User: The target is cyanophage baseplate Pam3 plug gp18 domain-containing protein: MQSKKRLDGERMEAIKFNDANDIVTKVVLDNVQYRIRLTWNAVGEFWTLHLWDNDKKPLCCNLKIVPNFPLLMNHHRPGIPSGELIVLTDLEKITRSSFSNGAASLIYVTEAEFYGETV

The starting binder is a nanobody: ELQLVESGGGLVQAGGSLTVSCAASGSMNQIRRMGWSRQAPGKERELVAEIKMPDRTVYADTVKGRFTISRDNAKNTLYLQMNSLKPEDTAMYYCAATLLKDILSKEYTYWGQGTQVTVSG

Folding the sequences together gives this model.
Amino acid sequence: MQSKKRLDGERMEAIKFNDANDIVTKVVLDNVQYRIRLTWNAVGEFWTLHLWDNDKKPLCCNLKIVPNFPLLMNHHRPGIPSGELIVLTDLEKITRSSFSNGAASLIYVTEAEFYGETV
Amino acid sequence: ELQLVESGGGLVQAGGSLTVSCAASGSMNQIRRMGWSRQAPGKERELVAEIKMPDRTVYADTVKGRFTISRDNAKNTLYLQMNSLKPEDTAMYYCAATLLKDILSKEYTYWGQGTQVTVSG
Repeated sequence: MQSKKRLDGERMEAIKFNDANDIVTKVVLDNVQYRIRLTWNAVGEFWTLHLWDNDKKPLCCNLKIVPNFPLLMNHHRPGIPSGELIVLTDLEKITRSSFSNGAASLIYVTEAEFYGETV
Repeated sequence: ELQLVESGGGLVQAGGSLTVSCAASGSMNQIRRMGWSRQAPGKERELVAEIKMPDRTVYADTVKGRFTISRDNAKNTLYLQMNSLKPEDTAMYYCAATLLKDILSKEYTYWGQGTQVTVSG
């Protein structure tokens, strides 16, 4: 299930996760079903993201979450969504509680929205 | 927040070359796109050249082949190398950027003060 975030009259859907150190959720990106796994590395104090297809076949593994950075930018190939997964935040560092307390949100941005022409 | 400061403008003869620079006060790894726009007297501002993440460049047709945009992330600086300059290139040149966190913005959200480029002859 996805929640929506409003920016200047547009809607973005935040991907919701349970409050746990290792979680998997189903998402729809570009009308295709995927699974996203988030894992907290307590030693390094960072989150990683894994993208799987709906059959739990790995597509992208071990993507370190950095504030506002497009996670799929260097991984585009057939089977991978053409847009970007981004953790939006005003924080300089994303903590274990940043998703559950609302300080950070995982967002999918379409190819047109992220890579489209500047006006 | 993000500050952009242009430099390197000046007077140059037609056919000459000039490089303008834009120093960013923040880390460039937080910038989704950054570029140069120009405005001549009595004309609307127009995009000249842009770098978008990861490394895609876009040029206006009027400067393609003559101008080169580049950046140095270690120095937090954007450059525009202008070759084969024409009097029509005379304008105020502005550096502009959009941050990653402003991902729905279709416009640049941060602008510098501009640097004047004047091409005589």

How does it sit on the target?

Model: Every structure and binding effect described here is computed, not measured. Numbering is sequential along each chain, not by an antibody scheme.

The binder's R32 and R33 in CDR1, and E50 and K52 in CDR2, hydrogen-bond to the target's C-terminal helix and tail, from E113 to T118. Binder M53 and the CDR3 residues L100, I103 and L104 cover a largely hydrophobic surface that includes target M12, P70, M73 and F114. Binder K101 forms a salt bridge with target D90.

User: What do the binder mutations K52→Q, K106→E and E107→R do?

Model: Predicted affinity is about unchanged, so the start remains the current lead. Binder Q52 keeps a hydrogen bond to the backbone of target Y115 but loses the one to G116. Binder E106 lets go of target V119, and binder R107 only grazes the tail. The pose shifts and the bonds to target T118 disappear, suggesting that the tail contacts are not indispensable.

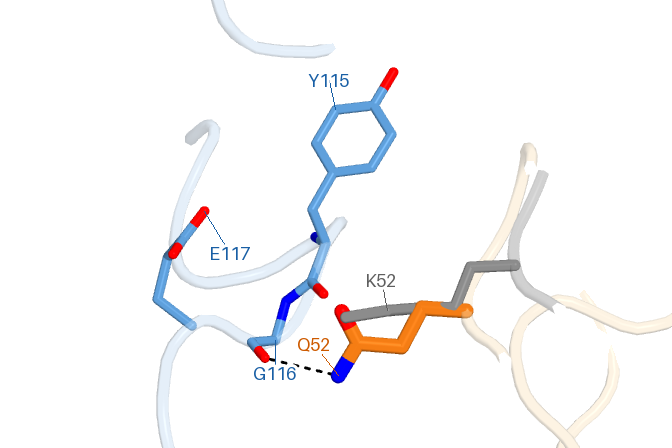
Binder K52→Q is shown with the old side chain gray, the new one orange, and target Y115, G116 and E117 blue. Throughout, dashed lines are the polar contacts of just the one model drawn; the text counts only contacts that most of the models share.

User: What about R32→E, L100→F and K106→Y?

Model: This step is disfavored by the calculation and dropped. Binder R32 bonded to the backbone of target E113 and F114, binder L100 lay against target P70 and F114, and binder K106 held target V119. The variant cannot be placed reliably. An acid near target E113 or extra bulk at binder position 100 could be responsible.

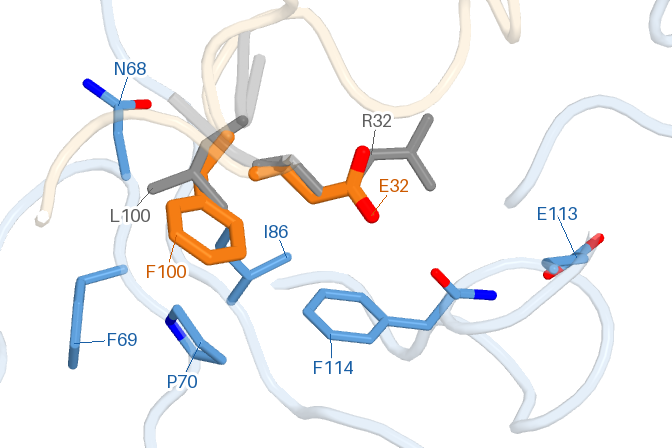
Binder L100→F and R32→E appear with target N68, P70, E113 and F114.

User: And P54→K alone?

Model: The calculation is indifferent, so proline stays. Either CDR2 residue rests against target M73, lysine presumably using its aliphatic stem. Elsewhere, binder K101 gains target N68, while contacts with target P70, M12 and V119 thin out.

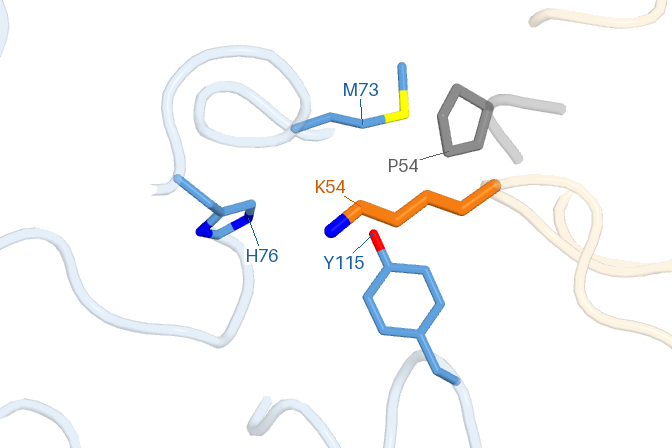
Binder P54→K is drawn beside target M73, H76 and Y115.

User: How does I103→V fare?

Model: Predicted affinity increases, making this the current lead. The binder's isoleucine touched target M12, I86, V109 and F114, whereas valine touches M12, L88 and V109. Binder K101 also reaches target N68. One carbon shorter but still hydrophobic, valine may seat CDR3 more comfortably against the target's strands.

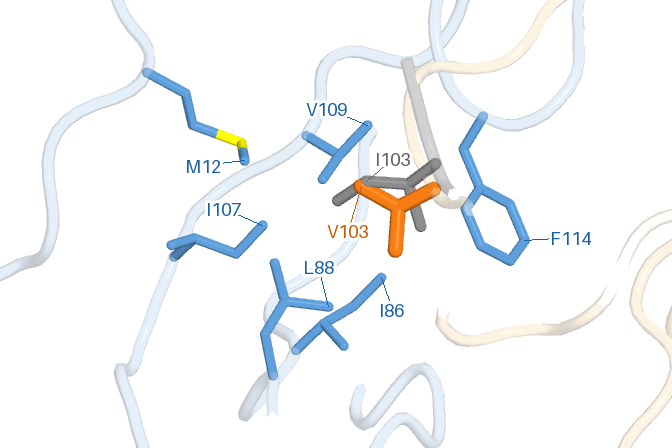
Binder I103→V sits among target M12, I86, L88, V109 and F114.

User: What follows from M53→E, K101→Y and K106→Y?

Model: They are expected to hurt badly and are discarded. No dependable pose emerges. Plausibly, binder E53 brings a charge to the nonpolar patch of target F69, P70 and M73, while binder Y101 cannot form the salt bridge to target D90. The effect of replacing binder K106, which touched target L7 and V119, cannot be separated.

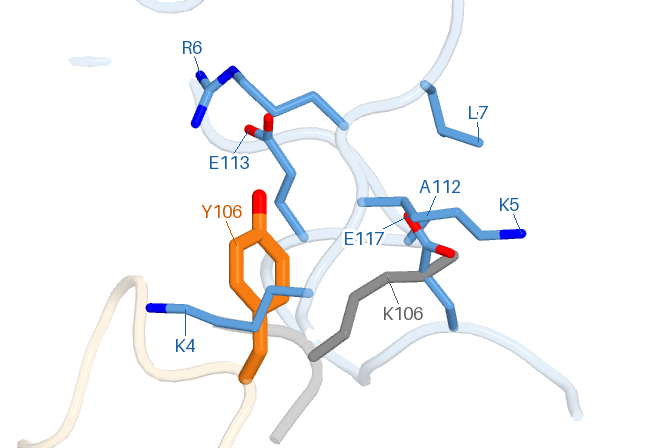
Binder K106→Y is shown with target K4, K5, R6 and L7.

User: And E50→H, L100→Y and V103→D?

Model: Predicted affinity decreases sharply, so the lead stands. Binder E50 bonded to target T118, and binder L100 and V103 made mostly hydrophobic contacts. The new arrangement is uncertain, but burying aspartate against target M12, L88 and V109 would probably be costly.

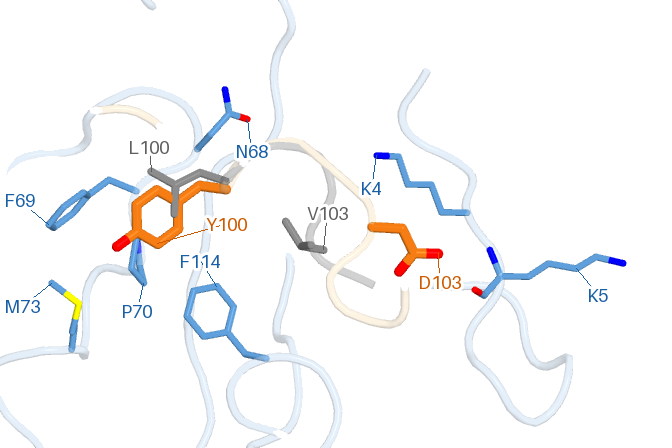
Binder L100→Y and V103→D are laid onto the earlier design's pose, with target K4, N68, P70 and F114.

User: What happens with R33→N and K52→R?

Model: The pair is about level by the score and is not kept. Binder N33 preserves the hydrogen bond to target T118 without arginine's packing. Binder R52 exchanges bonds to the backbone of target Y115 and G116 for contact with E117.

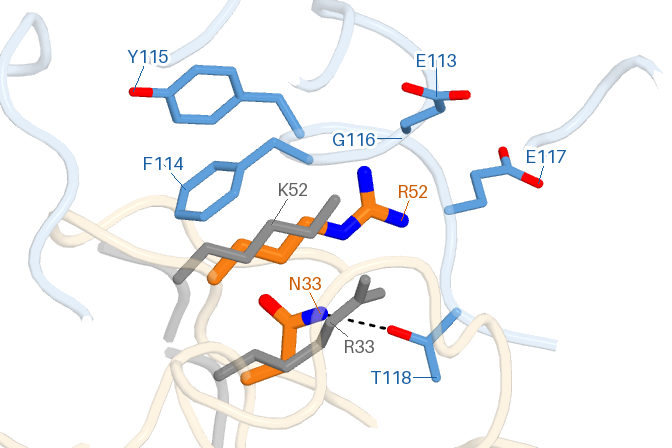
Binder K52→R and R33→N appear along target E113 to T118.

User: How about R33→S with E50→R?

Model: The calculation strongly disfavors them, and the lead is retained. Both original binder residues bonded to target T118. With no trustworthy pose the cause is unclear, though reversing the charge at binder position 50 might disturb the neighboring loops.

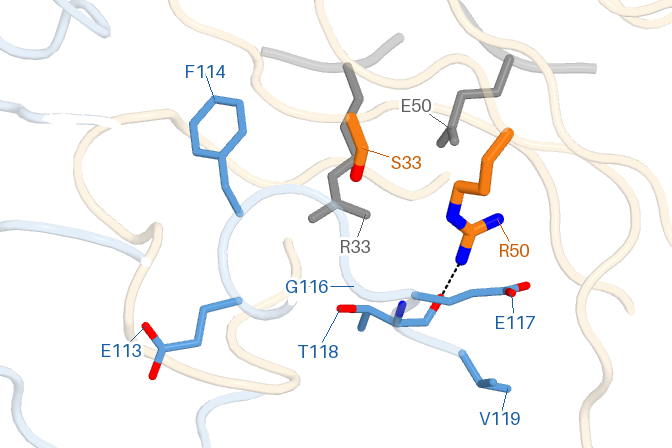
Binder R33→S and E50→R are drawn with target F114, E117, T118 and V119.

User: What do R33→S, L104→F and Y108→P give?

Model: The modelled interface deteriorates, so none is adopted. Binder S33 and P108 both lose target T118, and proline may also strain CDR3. Binder F104 keeps target M12 and E113 but trades K4 and R6 for I107 and V109, while binder V103 leaves target L88 for F114. The larger ring may displace its neighbor.

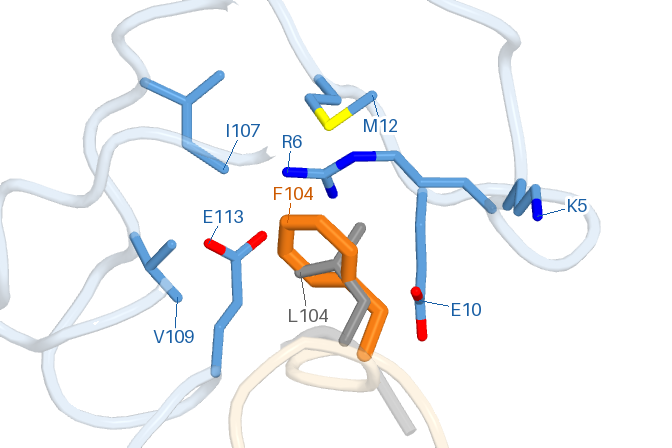
Binder L104→F is shown among target R6, M12, I107, V109 and E113.

User: And K52→Y with M53→Y?

Model: That variant is far inferior by the score and is set aside. Binder K52 bonded to the backbone of target Y115 and G116, and binder M53 fitted against target F69, P70 and M73. The new contacts are unresolved, but adjacent rigid rings may not fit where flexible chains did.

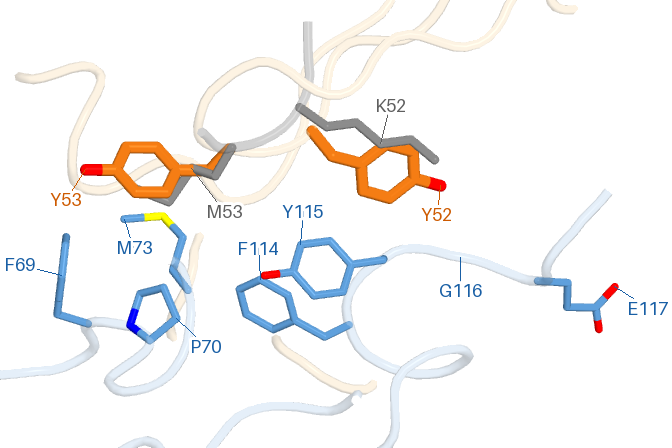
Binder M53→Y and K52→Y appear with target P70, M73, Y115 and G116.

User: What about R33→Y and K52→H?

Model: A large decrease in predicted affinity leaves the lead in place. The binder's long, basic side chains reached target T118, Y115 and G116. Rings may be unable to reproduce those hydrogen bonds, although there is no reliable structure to confirm it.

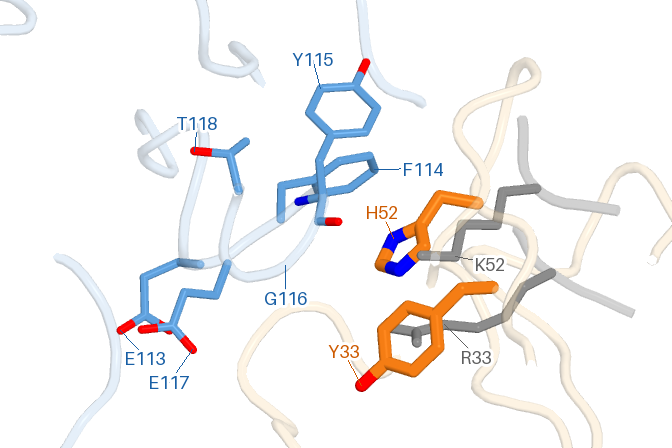
Binder K52→H and R33→Y are drawn along target E113 to T118.

User: How do R32→Y and K52→R compare?

Model: They are favored by the calculation and join V103 in the current lead. Binder Y32 retains the bonds to the backbone of target E113 and F114 and still leans on F114, while binder R52 only brushes that stretch. The pose shifts: binder R33 and E50 release target T118, and binder P54, V103 and L104 gain target Y115, F114 and L88, respectively. That packing may explain the gain, but neither mutation can be credited alone.

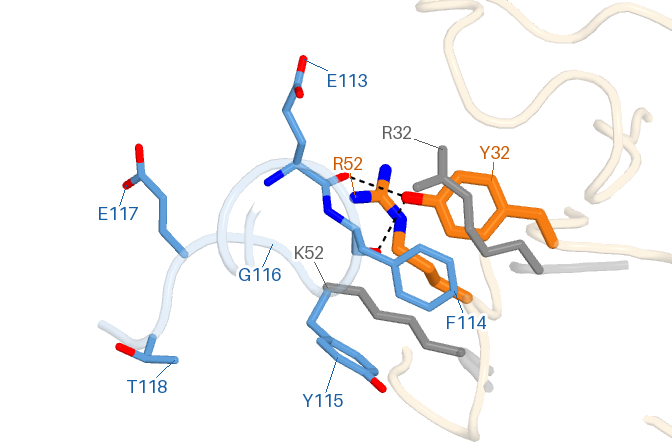
Binder K52→R and R32→Y are shown beside target E113 to T118.

User: What does Q30→R do?

Model: Predicted affinity holds roughly steady, and the lead is unchanged. Neither residue at this CDR1 position makes lasting contact with the target. Elsewhere, binder R52 gains a bond to the backbone of target G116, while binder K101 loses its salt bridge.

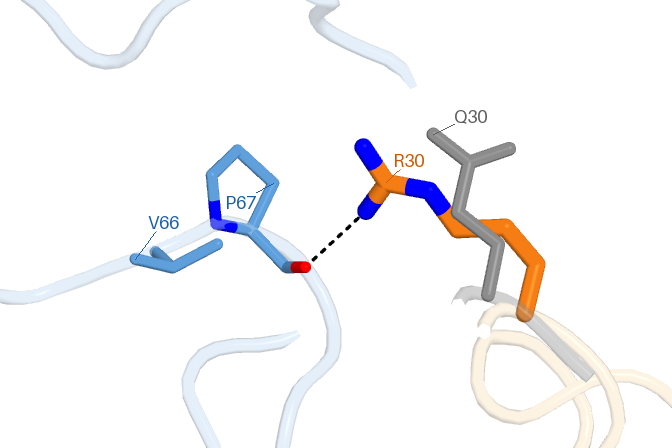
Binder Q30→R appears with target V66 and P67.

User: And Y32→R with R56→S?

Model: This step is expected to hurt greatly and is rejected. Binder Y32 held target E113 and F114, while binder R56 in CDR2 merely skimmed target Y115 and E117. The variant has no convincing pose, and arginine served at position 32 earlier, so the contacts do not explain so large a loss.

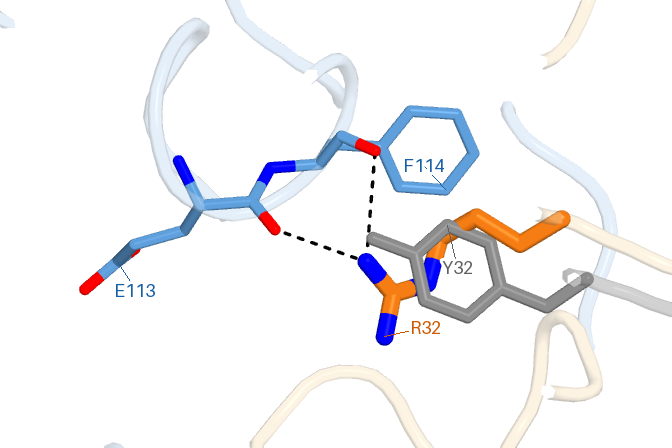
Binder Y32→R is drawn with target E113 and F114.

User: What comes of N29→D, Q30→R and Y32→H?

Model: The modelled interface improves, and these CDR1 mutations all enter the current lead. Binder D29 just grazes target F69, and binder R30 stays free. Binder H32 keeps its packing and hydrogen bond with target F114 but releases E113. Binder R52 now bonds to the backbone of target E113 and F114. The smaller ring may make room for that arginine, though histidine's contribution is not isolated.

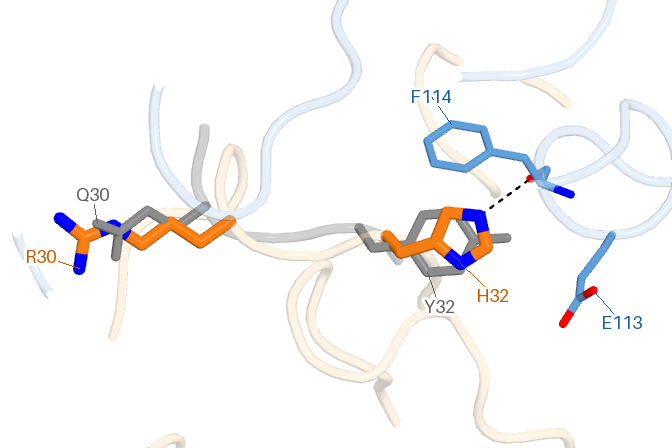
Binder Y32→H and Q30→R are shown with target E113 and F114.

User: How about H32→R and R52→A?

Model: Predicted affinity decreases steeply, so neither is carried forward. Binder H32 and R52 together gripped the target helix around F114. The new pose is uncertain, but alanine cannot supply arginine's side-chain hydrogen bonds, which is a likely cost.

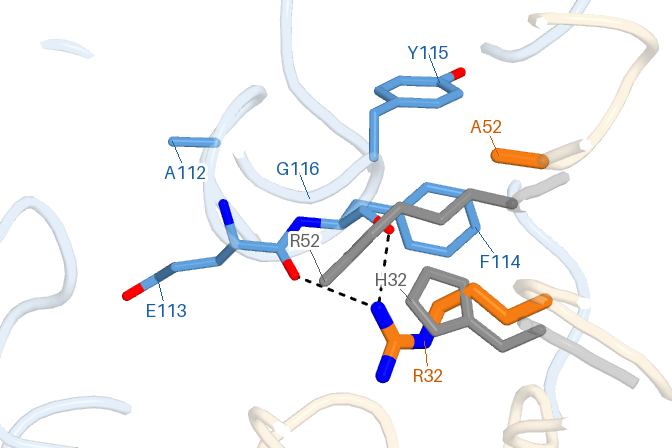
Binder H32→R and R52→A appear along target A112 to G116.

User: And R52→K, M53→W and L100→T?

Model: The modelled interface deteriorates markedly, and the lead stays. Binder K52 bonds to the backbone of target G116 instead of E113 and F114. Binder W53 retains only target M73, and binder T100 only target N68. Both thus abandon target P70 and F114, probably hollowing out the hydrophobic center.

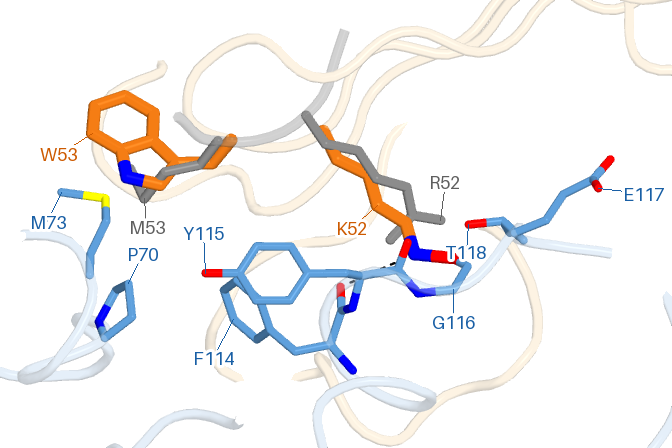
Binder R52→K and M53→W are drawn with target P70, M73, F114 and G116.

User: What about R52→A with K101→H?

Model: The pair is heavily disfavored by the calculation and not retained. Binder A52 no longer reaches the target helix. Binder H101 hydrogen-bonds to target D90 and the T89 backbone, but gives up the salt bridge. Packing on target P70, I86 and L88 also recedes, so several losses may contribute.

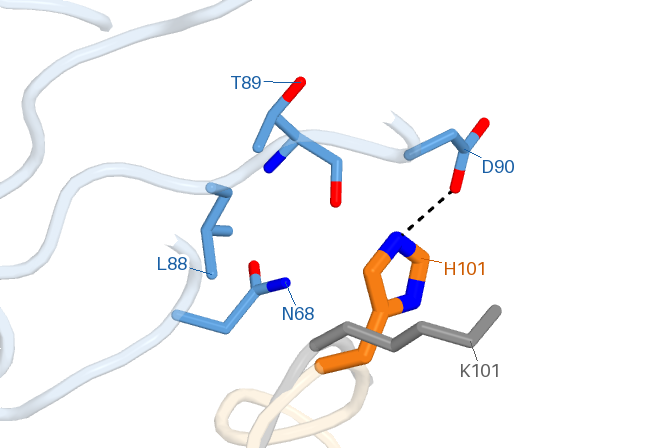
Binder K101→H is shown beside target N68, L88, T89 and D90.

User: What does L100→H do alone?

Model: It is far inferior by the score, so leucine stays. Binder L100 spanned target N68, F69, P70, I86 and F114, whereas histidine touches only P70. Binder M53 also loses target P70 and F114, and binder R52 its bond to target E113. A flat, polar ring seems a poor fit for a site that supports CDR2 as well.

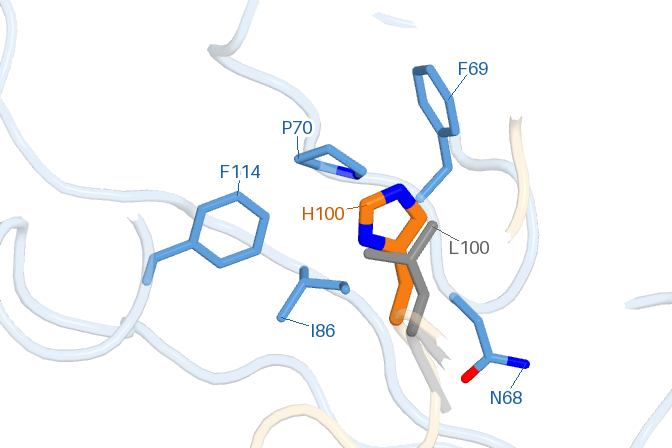
Binder L100→H sits among target N68, F69, P70, I86 and F114.

User: Which design is best overall?

Model: The lead carrying N29→D, Q30→R, R32→H, K52→R and I103→V has much higher predicted affinity than the start and a confidently modelled interface. Its sequence is: ELQLVESGGGLVQAGGSLTVSCAASGSMDRIHRMGWSRQAPGKERELVAEIRMPDRTVYADTVKGRFTISRDNAKNTLYLQMNSLKPEDTAMYYCAATLLKDVLSKEYTYWGQGTQVTVSG

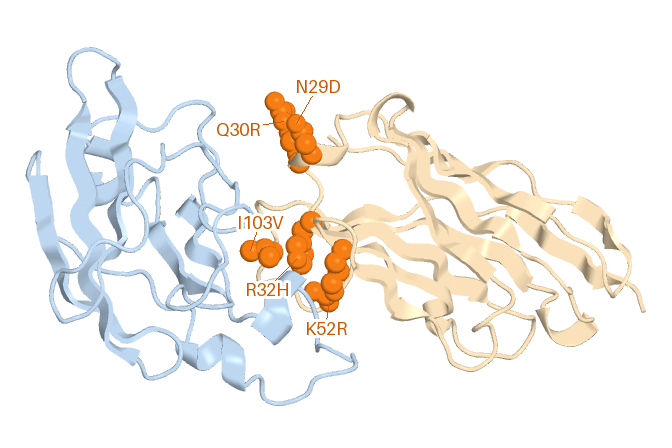
The whole final complex shows the target pale blue and the binder pale orange, with side chains that differ from the start as orange spheres.

User: What does this target want from a binder?

Model: The predictions favor an aliphatic center: binder L100 and M53 over target P70 and F114, with a compact V103 and L104 near target L88. Single mutations support the choices at 100 and 103 most directly. Around that center, they favor a hydrogen-bonding ring at binder position 32, an arginine at 52 reaching the backbone of target E113 and F114, and a lysine at 101 facing target D90. Binder positions 30 and 54 appear tolerant, and bonds to target T118 can be traded away.

The predictions argue against histidine at binder position 100. Less certainly, because the mutations come in groups, they also disfavor other polar or aromatic residues there, acids at 53 or 103, bulky rings at 53, basic residues at 50, and alanine or rings at 52.